Target, a HAD family hydrolase from Alphaproteobacteria: MTFQQLMSTKIPDPTELPAPVAEQLATLTLTHGKPLVIVDADEVLFYFMRGLERFLESRDLYFDWASYALHGNIRQRRDDAPVAAEILHPLLQRFFAEATEELEPVDGAAQALAELSRSSQVVVLSNVPMPARNARIRALARHGMAFPLIANTGPKGPAVVAMLKQTKGSAVFIDDIPHNHKSVAEMAPAVHRLHYIADTRLAALLGPAPDCHHRADTWPDMLTHIQTLLAQT

Starting design, a 79-residue minibinder: MRRRFSSSSSSSEEYEEAVREFERLMERFEEAARRSGASGREFLAEHSDELDEIKNLASELGDVYFVLVFVFVAELMKS

Modelled complex:
């Protein structure tokens, strides 16, 4: 009974590189010794929460930023009732299918990455669902950010390690999720970890990630910080 | 090697099962937090392993699930 219950709750090893991620990484060509910029997409290059709220609004739903009940964050506008738990997953799948390509780009992101790409190699490392991978690629290209995309699953440390094995050089890691900073800190501590959250409401809820080296609040500031960092190496 | 809940091309059923498990774990965590006599900060510290499991699963499912966890944690920290 107890072991069988745990078997139904299979938690992946957070240090293991998933096979689909490894397959994508195998197609990636990185230059040995060239600085590597690893950058998240959602809430870093695209306004994810704005997109989600717009999608919910079109369905007479809204996101409740003050809900104490986890499944109560998405509610019906009509009566403020939370969406049923069994509805949440199909709703989010539909969101990714319909909105991923149309997300609004974060101010200054494309310009900053274009500047960094003059002397560094840029890879987008995103936990975008695989069915939405091609939509994310098209969105990046439309907004002048046509860098390689790795659609990751799980914590990002394993993918970062794999990329470092190719480059053997300096790297910066930009992400909004503190758990990814923790994963990278544990597995690749030499990588410079930079915290960025585009949505100001979400940013106000979180301080700098405990495992980050620096938190920037705009892309111009992030660009300046990275340029200073890379000049010192 | 055991099969994982990764987003591999092997199964959308595995993804669906992982979503149900995320919902179950979050429900249990939420209920425990509501019934705790501890402050939100104390509760989070005491249950950090369970929260890390939830965060790992959120990372397997997509960053939106992690945002849901974040908003919950932020609200709990205020209590």

The binder meets the target with three helices. Helix 1 runs past the target's Leu70, His71 and His89, while helix 2 reaches Pro12, Gly154 and His179. Helix 3 lies along a largely hydrophobic surface that includes the target's Phe48, Phe63 and Leu92, and starts near its Asp40, Asp42 and Asp176. Every structure and binding outcome here is computed, and none has been measured.

## Variant 1: S59W

S59W is expected to weaken binding greatly. The binder's Ser59, in helix 2, makes backbone hydrogen bonds to the target's Asn127 and Gly154 and rests against Pro155. With tryptophan, the binder cannot be placed reliably, probably because so close an approach leaves no room for a large ring.

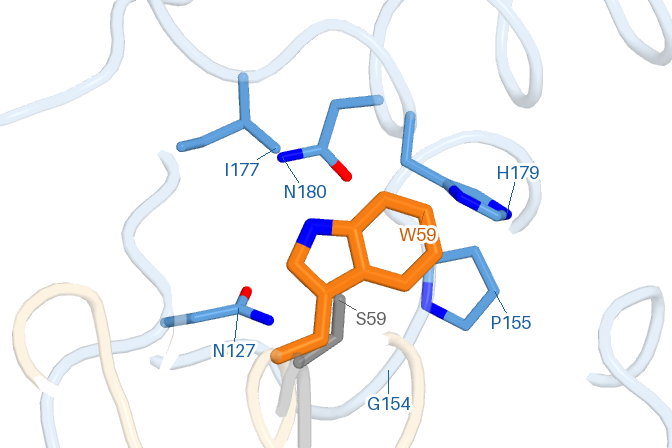
S59W near the target's Asn127, Gly154 and Pro155, with the old side chain gray, the new one orange and target residues blue. In every panel, a dashed line is a polar contact in that particular model; the text goes by what most predictions agree on, which may be fewer bonds.

## Variant 2: F72L and L76I

If you make F72L and L76I, predicted binding stays about the same. In helix 3, Phe72 contacts the target's Tyr68 and Leu70, and Leu76 also meets Tyr68. Leu72 only grazes Tyr68 and Ile76 has no lasting contact, suggesting that this patch contributes little.

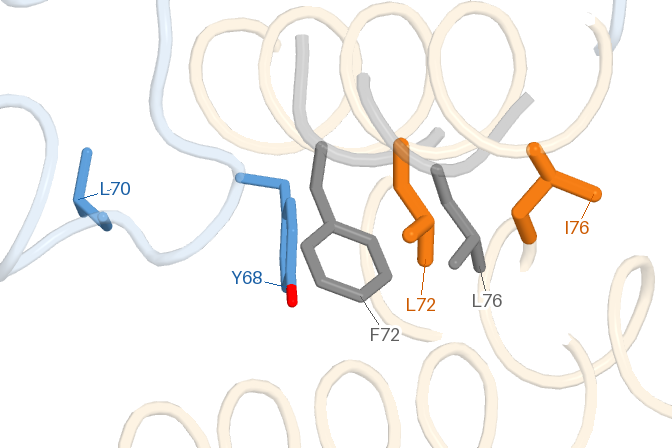
F72L and L76I with the target's Tyr68 and Leu70.

## Variant 3: L68A

L68A, placed in the working design, shifts predicted binding unfavorably. The binder's Leu68, in helix 3, nestles against the target's Phe63, Leu70 and Asn73. Alanine leaves the binding position uncertain, likely because a methyl group cannot fill that space.

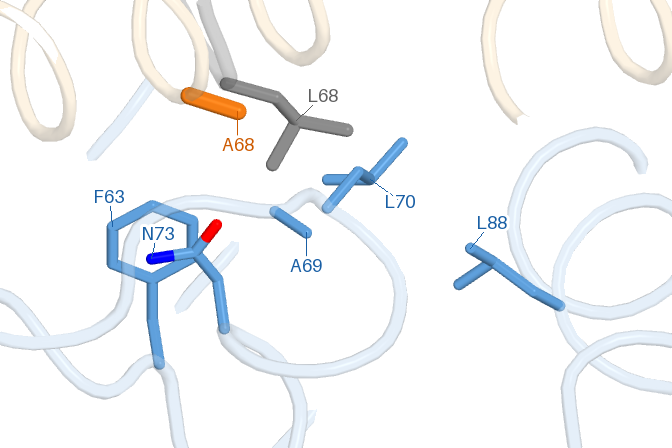
L68A among the target's Phe63, Leu70 and Asn73.

## Variant 4: G62S

The sequence containing G62S is predicted to bind more tightly. In the loop before helix 3, Gly62 just brushes the target's Asn127, whereas serine sits against Phe96. The added contact may help, as may a less flexible loop. G62S joins the working design.

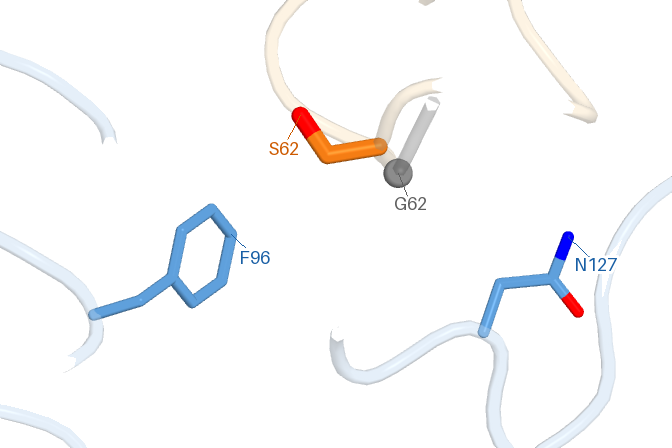
G62S with the target's Phe96 and Asn127.

## Variant 5: F5Y

When it comes to F5Y, modelled binding stays about where it was. Phe5, in the binder's opening loop, touches the target's Pro12, while tyrosine finds no consistent partner. That contact seems dispensable, and the working design keeps phenylalanine.

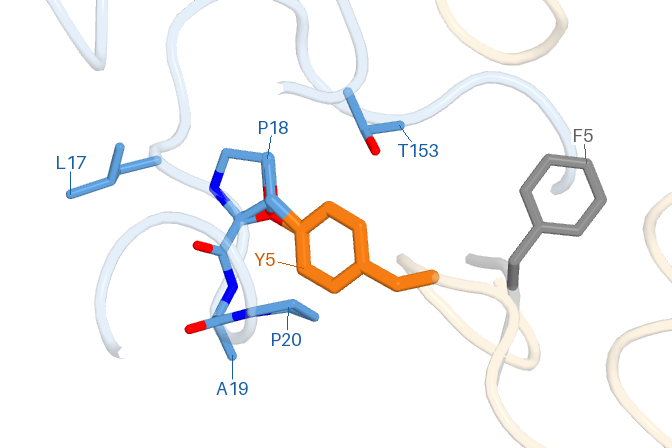
F5Y, with the old binder laid onto the new pose, near the target's Leu17, Pro18 and Thr153.

## Variant 6: M26F and A33Y

M26F and A33Y, both in helix 1, leave a much weaker binder in the prediction. Phe26 meets the target's Leu70 as methionine did, and Tyr33 loses alanine's faint contact with Tyr68. Farther away, the binder's Ser59 lets go of the target's Gly154 and Pro155. The added bulk may unseat helix 2, though neither mutation can be blamed alone.

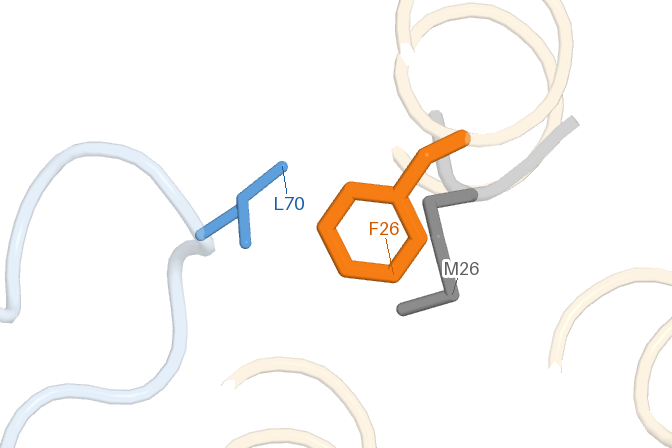
M26F beside the target's Leu70.

## Variant 7: R3Y and V19A

R3Y and V19A are expected to improve binding. Arg3, in the opening loop, sits near the target's like-charged Lys10, while Tyr3 is neutral and makes no persistent contact. In helix 1, Ala19 touches the target's His89 as valine did. Relieved repulsion is a plausible cause, but the two effects are not separated. Both mutations carry forward.

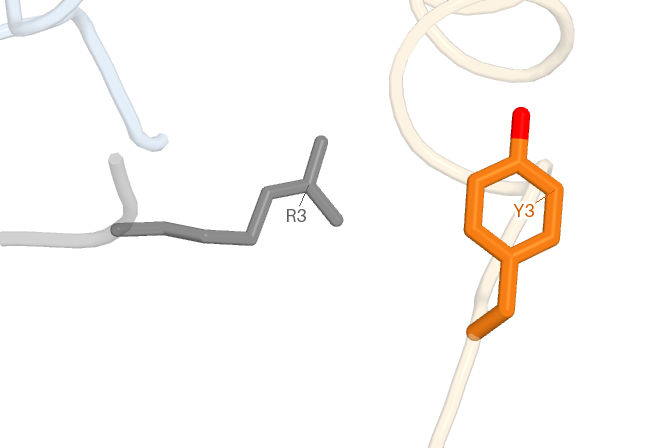
R3Y, with the old binder laid onto the new pose and no target residue close enough to draw.

## Variant 8: R24S, E30D, D63A and F66Y

If you make R24S, E30D, D63A and F66Y, predicted binding drops sharply. In helix 1, Glu30 hydrogen-bonds to the backbone of the target's Leu70, and the shorter aspartate loses that bond. Position 24 still skims the target's Leu6. In helix 3, Ala63 removes a negative charge near the target's aspartates, and Tyr66 keeps phenylalanine's contacts with Ile177 and His179. The lost bond is a suspect, but only one of several changes.

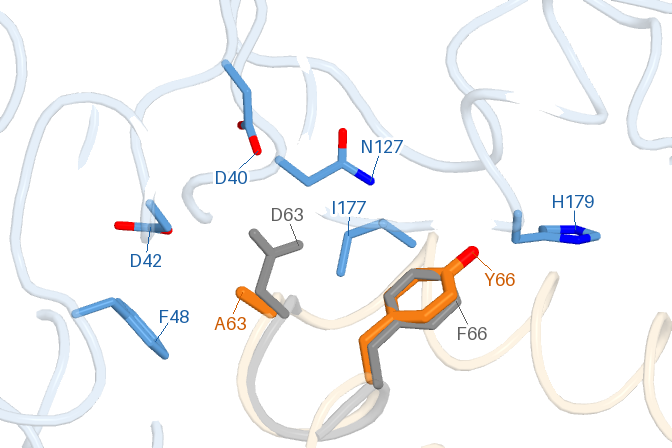
D63A and F66Y near the target's Asp40, Asp42, Ile177 and His179.

## Variant 9: R24N

R24N, placed in the working design, leaves predicted binding roughly unchanged. Arg24 hardly reaches the target's Leu6, and asparagine makes no regular contact, as might be expected at the rim of an interface. Arginine stays.

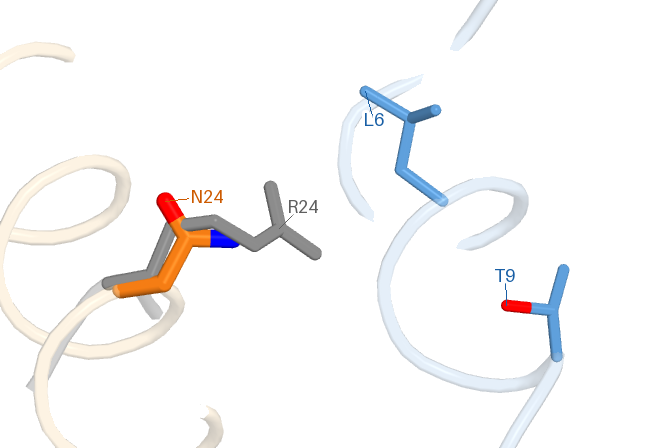
R24N near the target's Leu6 and Thr9.

## Variant 10: E16P, F22M, E53I and L76F

The sequence containing E16P, F22M, E53I and L76F is predicted to bind more loosely. Met22 loses phenylalanine's contact with the target's Leu70. Pro16 still touches the target's His89, but proline may distort helix 1. In helix 2, Ile53 adds the target's Gln4 to its neighbors Met7 and Ile11, while position 76 remains marginal. Any of the four could contribute.

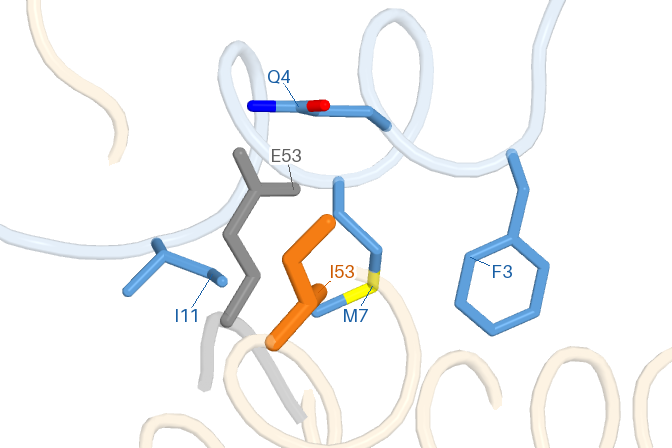
E53I with the target's Gln4, Met7 and Ile11.

## Variant 11: S12Q

With S12Q, modelled binding gets better. Ser12, in helix 1, has no stable partner, but the longer glutamine hydrogen-bonds to the target's Gln93. The binder's Tyr15 and Glu23 also gain hydrogen bonds, to the target's His89 backbone and His71 respectively, so the whole helix may be better seated. The working design takes S12Q.

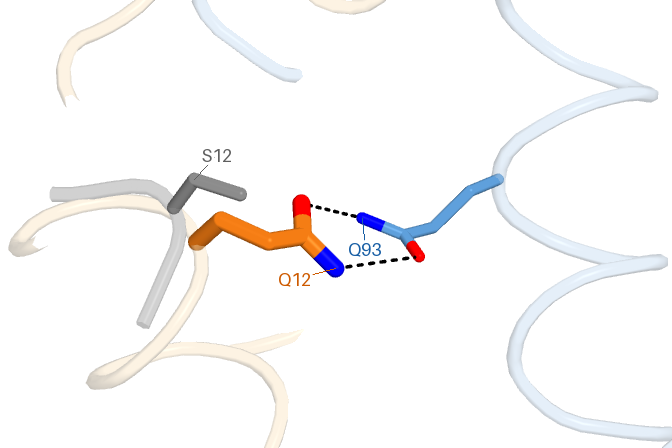
S12Q and the target's Gln93.

## Variant 12: E30T and V64E

E30T and V64E make for a far weaker predicted binder. Val64, in helix 3, sits among the target's Phe48, Leu52, Leu92, Phe95 and Phe96. Glutamate brings a charge into this oily pocket, close to the target's like-charged Asp42. Thr30 loses the bond to the target's Leu70 backbone, and the binder shifts, breaking the bond from Gln12. Either mutation could be costly.

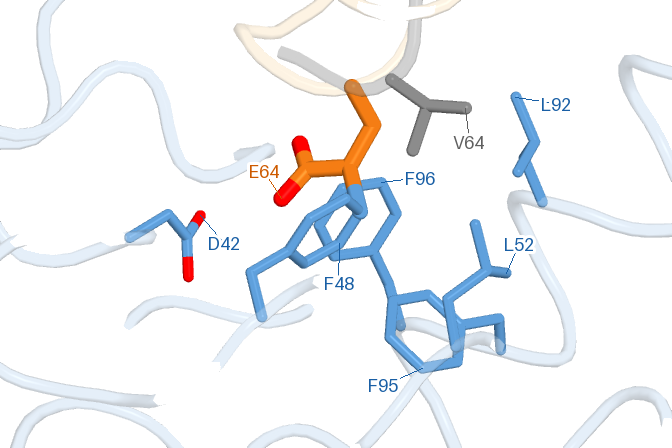
V64E among the target's Asp42, Phe48, Leu92 and Phe96.

## Variant 13: Y3Q, F5H, Y15Q and S62I

Y3Q, F5H, Y15Q and S62I are expected to weaken binding substantially. Gln15 loses tyrosine's hydrogen bond to the target's His89 backbone, and His5 gives up phenylalanine's current contacts with Gln93 and Pro131. Position 3 still has no partner. Ile62 adds contact with the target's Leu92, but the binder's Glu23 loses its bonds to His71 and His89. A loosened helix 1 may explain the result, though no mutation is isolated.

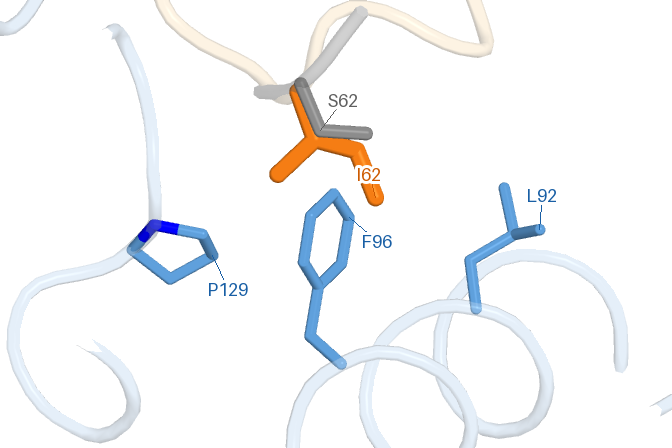
S62I beside the target's Leu92, Phe96 and Pro129.

## Variant 14: K55Q, E60L, D63S and F66Q

If you make K55Q, E60L, D63S and F66Q, predicted binding goes up. Ser63 replaces a charge that faced the target's aspartates, hydrogen-bonding to Asp42 and, backbone to backbone, to Asn127. In helix 2, Gln55 adds a hydrogen bond to the target's His179, and Leu60 keeps Pro12 while gaining Gly154 and a backbone bond to Thr153. Gln66 retains the target's Ile177 but loses His179.

The binder also shifts, so credit belongs to the group, and all four are kept. Variant 8 removed the same charge and fared poorly, so neutralizing it is no guarantee.

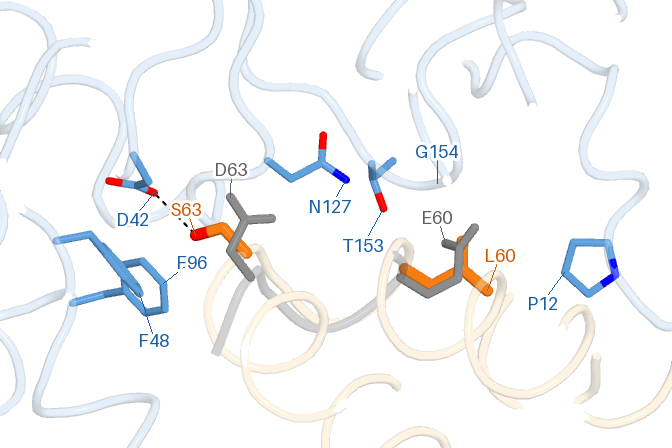
D63S and E60L with the target's Pro12, Asp42, Asn127 and Thr153.

## Variant 15: V71I

V71I, placed in the working design, leaves predicted binding about level. In helix 3, isoleucine firms up valine's light contacts with the target's Phe63, Leu202 and Leu205. The binder's Phe70 loses Leu205, however, which may cancel the gain. Valine stays.

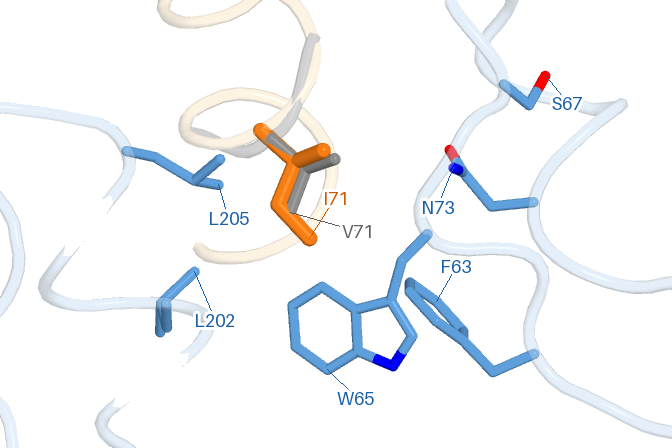
V71I near the target's Phe63, Leu202 and Leu205.

## The best design

Variant 14 is the best overall, predicted to bind far better than the start, with a confidently modelled interface. It carries R3Y, S12Q, V19A, K55Q, E60L, G62S, D63S and F66Q.

Final sequence: MRYRFSSSSSSQEEYEEAAREFERLMERFEEAARRSGASGREFLAEHSDELDEIQNLASLLSSVYQVLVFVFVAELMKS

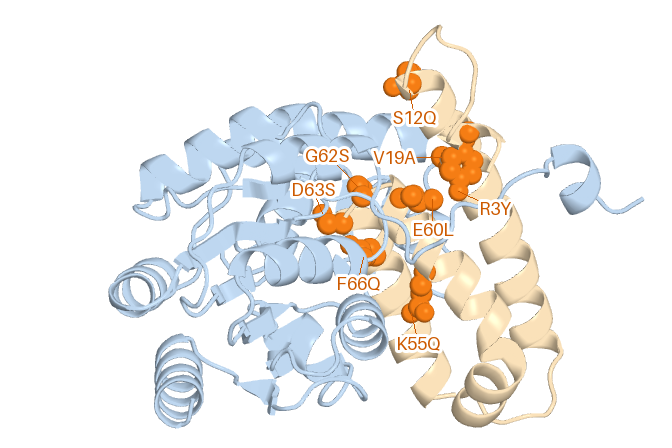
The final complex, with the target pale blue, the binder pale orange and side chains that differ from the start as orange spheres.

## What this target wants

The predictions favor a hydrophobic helix 3, with Val64 against the target's Phe48, Leu92 and Phe96, a leucine-sized side chain at 68, and Phe70 against Leu202 and Leu206. They favor small residues nearby: serine at binder positions 59 and 62 and, on evidence from a group of mutations, a neutral hydrogen-bonding serine at 63, facing the target's Asp42.

Along helix 1, they favor polar groups with enough reach. Gln12, Tyr15, Glu23 and Glu30 bond to the target's Gln93, His89, His71 and Leu70, respectively. In helix 2, Gln55 and Asn56 bond to the target's His179, and Asp52 pairs with its Lys182. Binder positions 24, 71, 72 and 76 appear to tolerate modest changes.

The clearest things to avoid are a bulky ring at 59 and trimming Leu68 to alanine. Combined mutations also argue, less firmly, against a charge at 64, a shorter side chain at 30, and proline or added aromatic bulk in helix 1.